Design review: a three-helix minibinder against a metallo-beta-lactamase domain protein

The target is a metallo-beta-lactamase domain-containing protein from an unclassified member of the Chloroflexota, and the sequence used may be one domain of it.

Target sequence: MGFYGWADWPHFFPVAFNRLPAGDMVSVINNKEFEIHASQVNHLIPCIGLRLECKTSGKVLAYSCDTEPCAQVIRLAKKADVLIHEANGHIHGHSSALQAGDIANQAEAKTLYLIHYPTGENPTDNLVKDAGLRFSGEVHLAEDFLALEL

Starting binder, 81 residues: MRIYLSSGKGGNAFISIILELIVKDFLDELKKEDDDDDDEDKKEKLKEKLRILLQILQYFINNFESPEVIKLYYAALKYIS

The predicted pose of the binder on its target:
């Protein structure tokens, strides 16, 4: 190991993202089983959102990464069966549950799972309720070990 | 396909599974490279695809401390060099 390990780096400052091609909906993998697209999203440091299309089931899953509300996530999540969106709060570089619901609504996603949400200070029922003010589909809080079938 | 969620930052379990799918796809492409030397153009196209994937993996290694992802990342680096 020529220098210290990657685990010592801040989560919000990955070195490689300064080299990611500019653009939206960049195809990363397209094989017989699935296709993956990536978009750079709006965070304090470069972050990547993902769209996974499972070819055998026809199911689509989108992942926001850490981001403030942005059009790239709307495109990643367009008509997705599941959008997994951060809900850390209405602060710079992040999204509130209300904003995540708005993104899911604009994308026409079917189901919204909230991740990266505060757990020690806010009732979790308010997060689902807040997203539901903008999104009529199902809203769930992601929990450890919750499984999705694609 | 089964994907496991986490309440934690960045959906760690989900991202680890997606990264493993990406690396598995790369390893399957590598197995197809055991043909003769006349496929050097095919090898260079695979290396370019891998460089893009390594940029994505490098980001997620900093956020997901999976030994399996780290092992695959260094194996991919060795293949390129």
């Amino acid at each position: 190991m020529g220098f210290y390990g990657w685990a010592d780096w801040p989560h919000f400052f990955p070195v490689a993202f300064n080299r990611l091609p500019a653009g939206d909906m960049v195809s990363v993998i397209n094989n017989k089983e699935f296709e993956i697209h990536a978009s750079q999203v709006n965070h304090l440091i470069p972050c990547i959102g993902l769209r996974l299309e499972c070819k055998t089931s026809g199911k689509v899953l989108a992942y926001s990464c850490d981001t403030e509300p942005c059009a790239q996530v709307i495109r990643l999540a367009k008509k997705a069966d599941v959008l997994i969106h951060e809900a850390n709060g209405h602060i710079h570089g992040h999204s509130s549950a209300l904003q995540a619901g708005d993104i899911a609504n604009q994308a026409e996603a079917k189901t919204l799972y909230l991740i990266h949400y505060p757990t020690g200070e806010n009732p979790t029922d308010n997060l689902v309720k807040d997203a539901g003010l903008r999104f009529s589909g199902e809203v769930h809080l992601a929990e450890d070990f919750l499984a999705l079938e694609l | 396909m089964r994907i496991y969620l986490s309440s934690g930052k960045g959906g760690n379990a989900f991202i680890s599974i997606i990264l493993e799918l990406i690396v598995k796809d790369f390893l399957d492409e590598l197995k197809k490279e055991d043909d003769d030397d006349d496929d050097e153009d095919k090898k260079e196209k695979l290396k370019e695809k891998l460089r893009i994937l390594l940029q994505i993996l490098q980001y997620f290694i900093n956020n997901f401390e999976s030994p399996e992802v780290i092992k695959l990342y260094y194996a991919a680096l060795k293949y390129i060099s």

Every structure and every effect on binding described here was computed, not measured in an experiment.

The first design carried three swaps: G8S in the loop after the binder's first strand, F14M early in helix 1, and Q55Y in the middle of helix 2. The set was predicted to be beneficial and became the baseline. The starting binder had no reliably modelled pose, so the old contacts are unknown. In the new model, S8 made only slight contact with target H116, M14 sat against target Y63 and I84, and Y55 spread over target F17, N18, R19, L20 and I48. Two of the three new side chains therefore met largely nonpolar surface, which may be why the set was favored, though the three effects can't be separated.

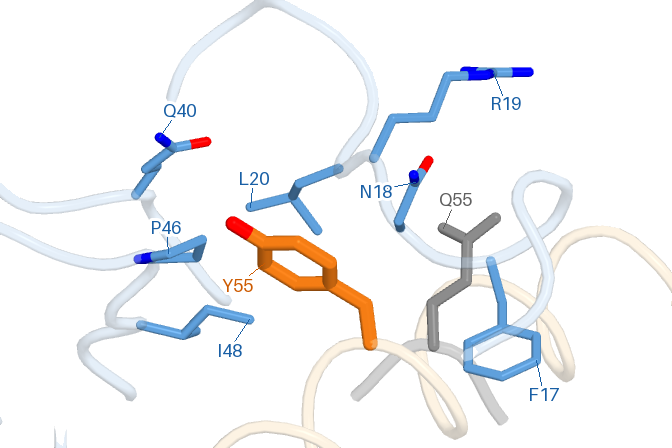
Close-up of Q55Y, with the old side chain in gray, the new one in orange and target residues F17, N18, R19, L20, Q40, P46 and I48 in blue. The close-ups each come from a single predicted structure, whose polar contacts are dashed; the discussion ignores those that don't recur across predictions.

The next design combined I15V and L21Q in helix 1, N63H near the end of helix 2, and L77D in helix 3. Together they were predicted to be deleterious, and the baseline stayed as it was. In the baseline, I15 touched target Y63 and L21 lay against target F34 and L52, while N63 and L77 had no steady partner. The variant's pose could not be modelled reliably, so its new contacts are unknown. A plausible contributor is L21Q, which put a polar side chain where a leucine had met two nonpolar residues.

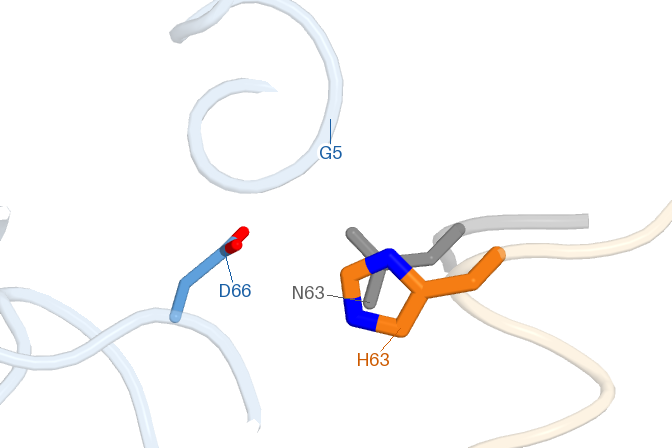
Close-up of N63H, with the variant laid onto the earlier design's pose and target residues G5 and D66 drawn.

Another design paired S8G, which restored the original glycine in the loop, with L21F in helix 1. Predicted affinity was lower, and neither swap was kept. The serine had made only a marginal contact with target H116, whereas L21 sat against target F34 and L52. The variant again lacked a dependable pose. Phenylalanine is nonpolar like leucine but larger, so a poor fit at position 21 is one possible reason; the loss of S8 can't be ruled out as another.

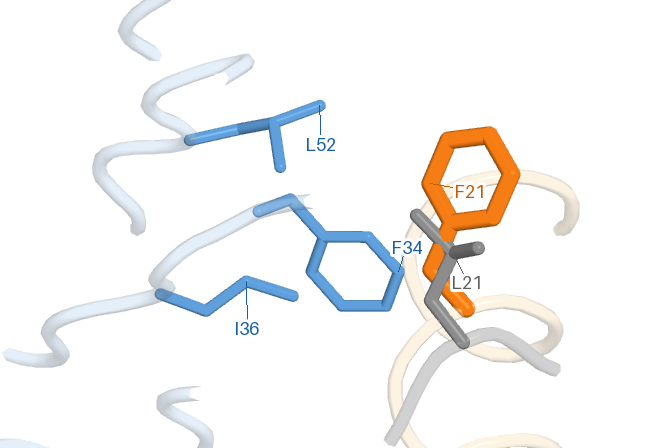
Close-up of L21F, with target residues F34, I36 and L52 drawn.

The following design brought together M14L in helix 1, L54K in helix 2 and Y73D in helix 3. The calculation rated it neutral, about level with the baseline, and the swaps were not carried forward. L14 kept the contact with target Y63 but lost the one with I84. K54 moved from target F17 to F12, and D73 exchanged F13 for W6 and W9. Elsewhere, the binder's I61 gained target W6, while I22 lost I36. Small gains and losses may have cancelled out, but the result doesn't show that each swap would be neutral alone.

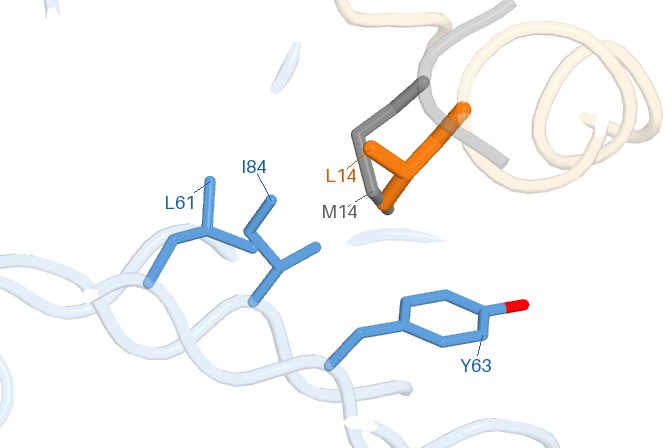
Close-up of M14L, with target residues L61, Y63 and I84 drawn.

Four swaps made up the next design: R2Y in the N-terminal loop, S6A in the first strand, L21F in helix 1 and Y73F in helix 3. The combination was disfavored by the calculation, and the baseline was unchanged. Before the swaps, R2 formed a salt bridge with target E149 and also lay against A147, S6 hydrogen-bonded to target D144, L21 met F34 and L52, and Y73 met F13. No trustworthy pose shows what replaced these contacts. Tyrosine carries no positive charge, so R2Y could not have kept the salt bridge, and alanine at position 6 could not have kept a side-chain hydrogen bond. Either loss may have contributed.

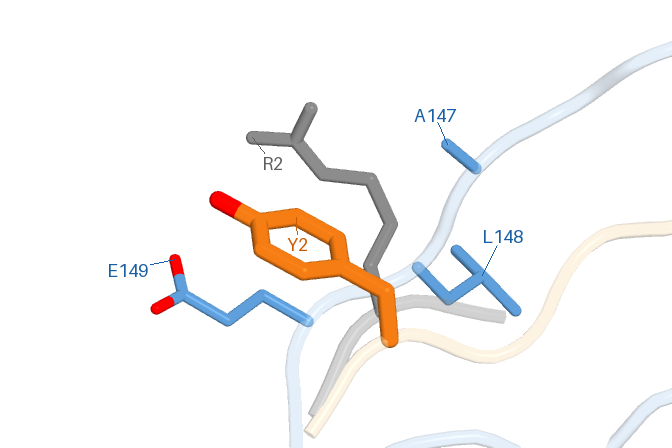
Close-up of R2Y, with target residues A147, L148 and E149 drawn.

The next design changed two helix 2 positions, with R51Y and Y55T. The pair was predicted to be advantageous and became the new baseline. R51 had made little more than a glancing contact with target F17, and Y51 had no steady partner. T55 kept only L20 out of the broad patch that Y55 had covered. The direct contacts at both positions therefore shrank, and they don't explain the gain. Nearby, however, the binder's F60 picked up target I48 and Y63, while Y59 gave up C47 and C65. Better burial of F60 may have helped.

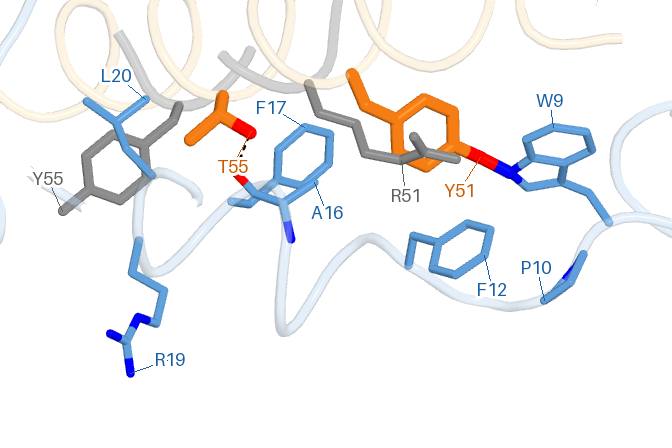
Close-up of Y55T and R51Y, with target residues W9, P10, F12, A16, F17, R19 and L20 drawn.

A further design joined S7I, at the end of the binder's first strand, with I80Y near the C-terminus. Predicted affinity was higher, and both swaps entered the baseline. S7 had paired through its backbone with target H116, touched Y117 and hydrogen-bonded to D144. I7 kept a backbone hydrogen bond to D144 and now lay against A142, but lost the contacts with H116 and Y117. At the other end of the chain, I80 had no steady partner, while Y80 met target V15. The added nonpolar contacts may account for the gain, though the pair was never split.

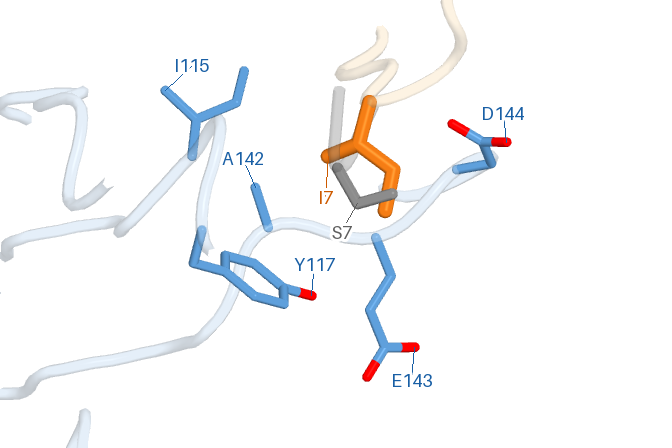
Close-up of S7I, with target residues I115, Y117, A142, E143 and D144 drawn.

The next design altered the N-terminal segment at three points, with M1L, I3L and S6N, and added N63H in helix 2. The set was favored by the calculation and became the baseline. The segment's backbone pairing changed: residue 1 gave up target L150 for a backbone hydrogen bond to T56, residue 3 moved from L148 to L150, and L5 now paired with L148. L3 also reached F34 and L150. N6 lost the hydrogen bond S6 had made to D144 and made only light contact with L146 and A147. H63 traded a side-chain hydrogen bond to the backbone of P46 for contact with C65 and D66. The new pairing may suit the leucines better, but no single swap can be credited. N63H had also appeared in an earlier, disfavored set, on a different baseline.

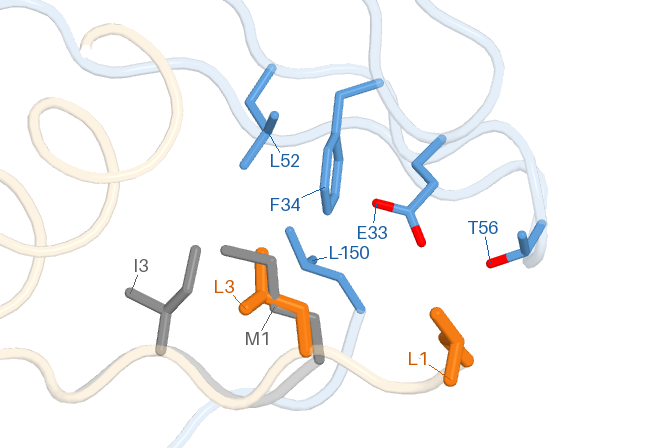
Close-up of I3L and M1L, with the old binder laid onto the new pose and target residues E33, F34, L52, T56 and L150 drawn.

The following design tested I7A in the strand together with T55Y in helix 2. It was predicted to be deleterious and was set aside. In the baseline, I7 met target I84, A142, L146 and L148 and paired with the backbone of L146. A7 paired with H116 instead, touched Y117, A142 and E143, and made a backbone hydrogen bond to D144. Y55 regained F17, N18, R19, L20 and I48, and its side chain hydrogen-bonded to the backbone of L20. More contact at position 55 thus failed to lift the prediction. Alanine's smaller side chain, which lost three nonpolar partners, is a likely part of the reason.

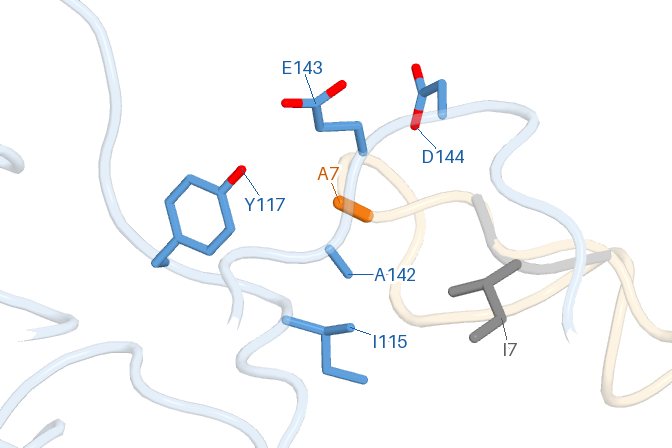
Close-up of I7A, with the old binder laid onto the new pose and target residues I115, Y117, A142, E143 and D144 drawn.

Another design combined L1F and L5N in the N-terminal segment with Y51G and I61V in helix 2. Predicted affinity fell, and the baseline held. The whole pose shifted. F1 gained target F34, L52 and L150, but N5 lost the contact L5 had made with L150 and paired with F145 and L146 instead of L148. Y51 had met P21, whereas G51 only brushed F17 and R19. V61 exchanged a firm contact with F13 for a faint one with F12. Polar asparagine in place of leucine, and two smaller side chains on helix 2, could each have cost something.

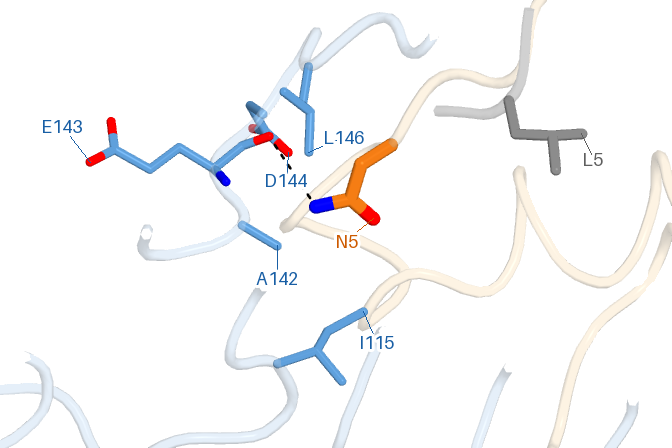
Close-up of L5N, with the old binder laid onto the new pose and target residues I115, A142, E143, D144 and L146 drawn.

The next design placed two swaps on helix 2, T55Y and F60Q. The pair was predicted to be strongly damaging and was not kept. Y55 touched target F17, N18, R19, L20, P46 and I48 and hydrogen-bonded to Q40, far more than T55's light contact with F17 and L20. F60, however, had sat against I48, L50 and Y63, and Q60 had no steady partner at all. A polar glutamine suits that nonpolar patch poorly, which probably explains much of the large drop.

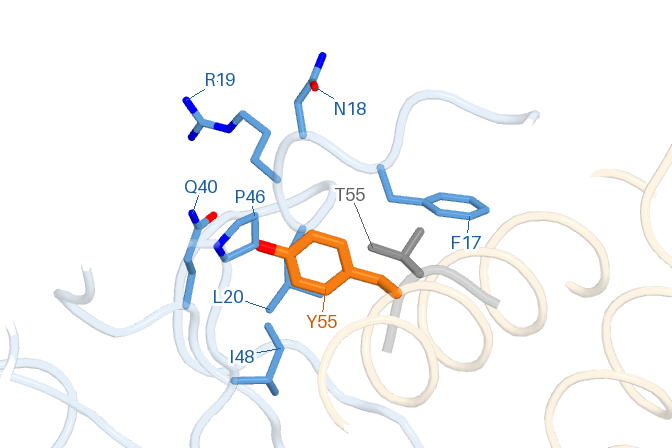
Close-up of T55Y, with target residues F17, N18, R19, L20, Q40, P46 and I48 drawn.

The following design held G10N in the loop before helix 1, E33V at the end of that helix, and Q58R in helix 2. It was disfavored by the calculation, and the baseline remained. Residue 10 kept its backbone hydrogen bond to target H116, and residue 33 had no steady partner before or after. Q58 had met F13 and F17; R58 kept F17, added a side-chain hydrogen bond to its backbone, and lost F13. Elsewhere, H63 lost C65 and D66, and Y59 lost Q40. Those losses may matter more than the hydrogen bond gained.

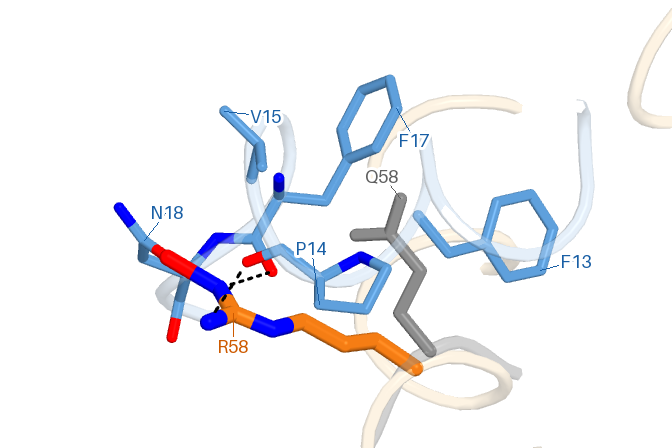
Close-up of Q58R, with target residues F13, P14, V15, F17 and N18 drawn.

Another design paired Q58R with F60Q, both in helix 2. Predicted affinity was far lower, and neither swap was adopted. R58 kept target F13 but lost F17, while Q60 again had no steady partner in place of I48, L50 and Y63. The pose shifted, and the N-terminal segment changed its backbone pairing, with L3 moving from L150 back to L148 and losing F34. The loss of the phenylalanine's nonpolar contacts is again the most likely contributor.

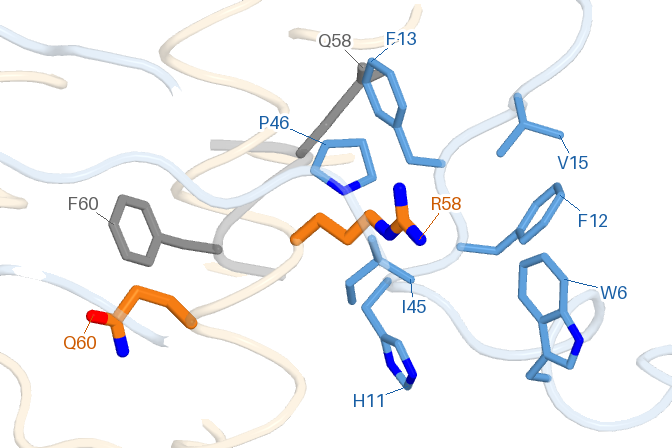
Close-up of Q58R and F60Q, with target residues W6, H11, F12, F13, V15, I45 and P46 drawn.

The next design contained G10N and Q58R, without a change at position 33. It was predicted to be deleterious, so the baseline stayed. N10 preserved the backbone hydrogen bond to target H116. R58 lost F13, kept F17 and hydrogen-bonded to N18. As in the earlier set with E33V, H63 lost C65 and D66 and Y59 lost Q40. E33V was therefore not needed for the unfavorable result, though G10N and Q58R remain unseparated.

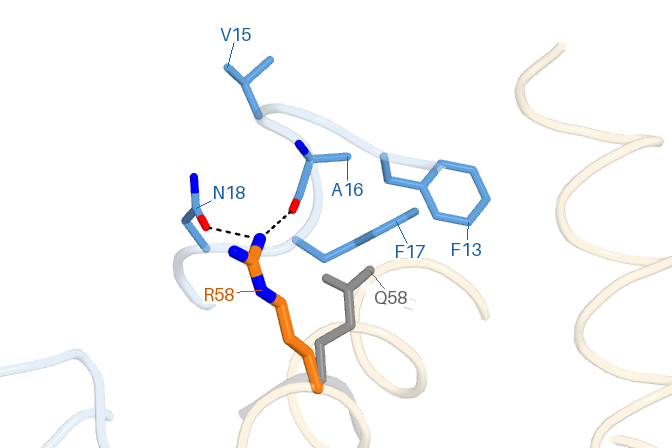
Close-up of Q58R, with target residues F13, V15, A16, F17 and N18 drawn.

A further design put T55Y and Q58R together on helix 2. The calculation disfavored the pair, and it was dropped. Y55 met target F17, R19, L20 and I48 and hydrogen-bonded to Q40. R58 was left with only weak contacts to F12, F13 and P14. Y59 gained C65 but lost Q40 and P46, and L5 lost L150. The larger footprint at position 55 may have come at the expense of its neighbors.

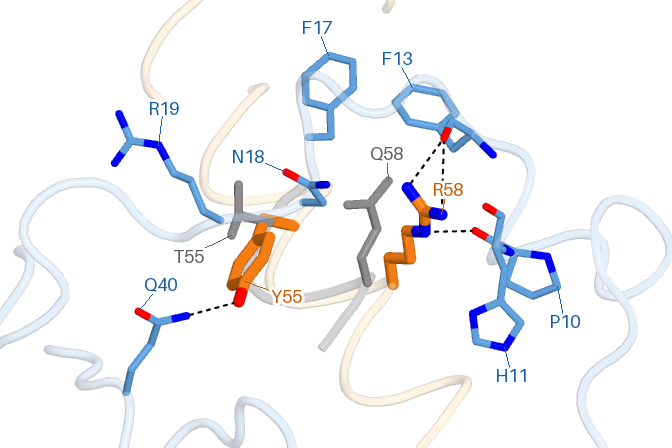
Close-up of T55Y and Q58R, with target residues P10, H11, F13, F17, N18, R19 and Q40 drawn.

The following design joined R2P in the N-terminal loop with Y73R in helix 3. It was predicted to be severely deleterious, and the baseline was kept. P2 still touched target E149, but the salt bridge was gone, as expected for a side chain with no charge. R73 left F13 for W9. Other contacts disappeared too: L1's backbone hydrogen bond to T56, Q58's contact with F17 and Y80's with V15. The lost charge pairing probably contributed, but the share due to each swap is unknown.

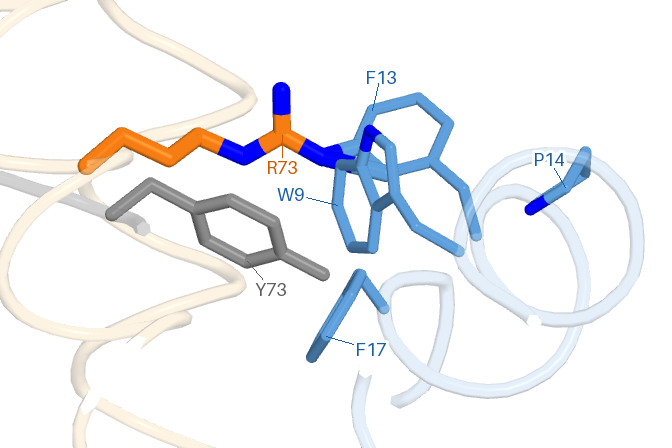
Close-up of Y73R, with target residues W9, F13, P14 and F17 drawn.

Another design combined G10V in the loop with I22V in helix 1. The pair was predicted to be highly damaging and was rejected. G10 had made a backbone hydrogen bond to target H116, and I22 had sat against V28, I29 and I36. With no reliable pose for the variant, the contacts can't explain the size of the drop. Valine is only slightly smaller than isoleucine but much bulkier than glycine, so the loop swap may have been the more disruptive one.

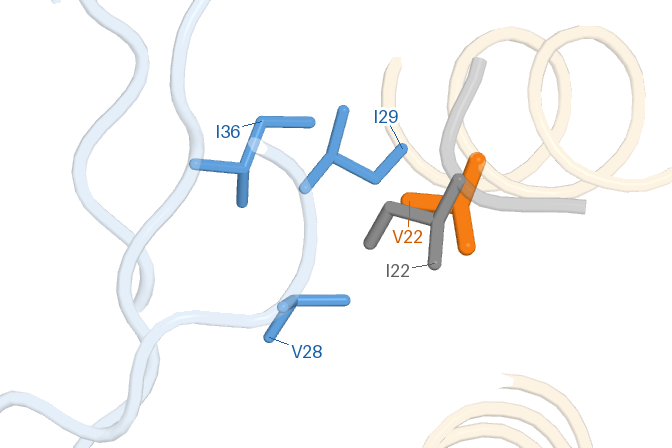
Close-up of I22V, with target residues V28, I29 and I36 drawn.

The next design held L3Y in the N-terminal loop and Y80F near the C-terminus. Predicted affinity was lower, and the baseline stood. Y3 kept every contact listed for L3: target F34 and L150, plus the backbone pairing with L150. F80 moved from V15 to F17, and L77 gained F17 as well. The contacts don't account for the loss.

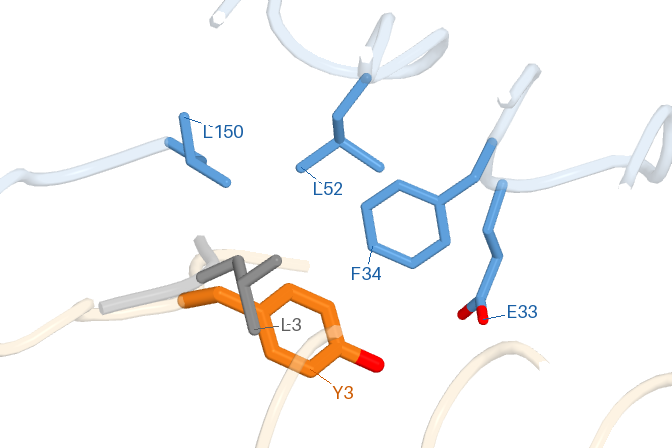
Close-up of L3Y, with target residues E33, F34, L52 and L150 drawn.

The best design overall was the one that introduced M1L, I3L, S6N and N63H on top of the earlier gains. It was predicted to be far better than the starting binder, with a confidently modelled interface.

Final binder: LRLYLNISKGGNAMISIILELIVKDFLDELKKEDDDDDDEDKKEKLKEKLYILLTILQYFINHFESPEVIKLYYAALKYYS

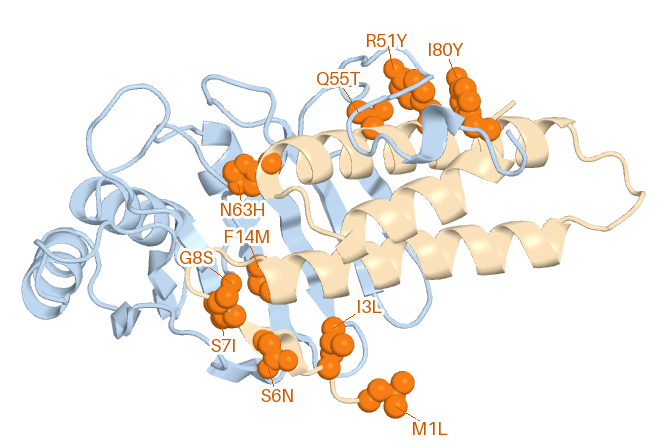
The whole final complex, with the target in pale blue, the binder in pale orange and the side chains that differ from the start as orange spheres.

What the predictions favor for this target is a mostly nonpolar binder face, fixed at one edge by backbone pairing and a charge contact. The N-terminal segment runs along target residues 145 to 150. There the calculation favored leucine at positions 1, 3 and 5 and isoleucine at 7, while serine or alanine at 7 fared worse in combined sets. Arginine at position 2 pairs with target E149, and both sets that replaced it were disfavored.

On helix 1, positions 21 and 22 face target strands around V28, I29, I36 and F34. Leucine and isoleucine are the predicted choices there; glutamine and phenylalanine at 21 appeared only in losing sets. Methionine served well at 14, and leucine may be tolerated.

On helix 2, F60 is the clearest anchor, filling a patch made by target I48, L50 and Y63. Both sets with F60Q fell heavily, while T55Y and Q58R together, without it, lost less. Q58 is best left alone, since arginine was disfavored in all four of its sets. Position 55 is a caution against counting contacts: tyrosine came in with a favorable first set, yet threonine replaced it in a better one, and all three returns to tyrosine were disfavored alongside other swaps.

Target W6, W9, F12, F13 and F17 form an aromatic surface met by helices 2 and 3. Tyrosine at 73 is the safest predicted choice, although aspartate was tolerated in one mixed set. Tyrosine at 80 is also favored. Glycine at 10 looks worth keeping, because asparagine and valine appeared only in losing sets. The main things to avoid are polar side chains in the nonpolar patches, loss of the charge at position 2, and bulk in the loop at position 10. Most of these lessons come from combined swaps, so single changes would be the most useful next test.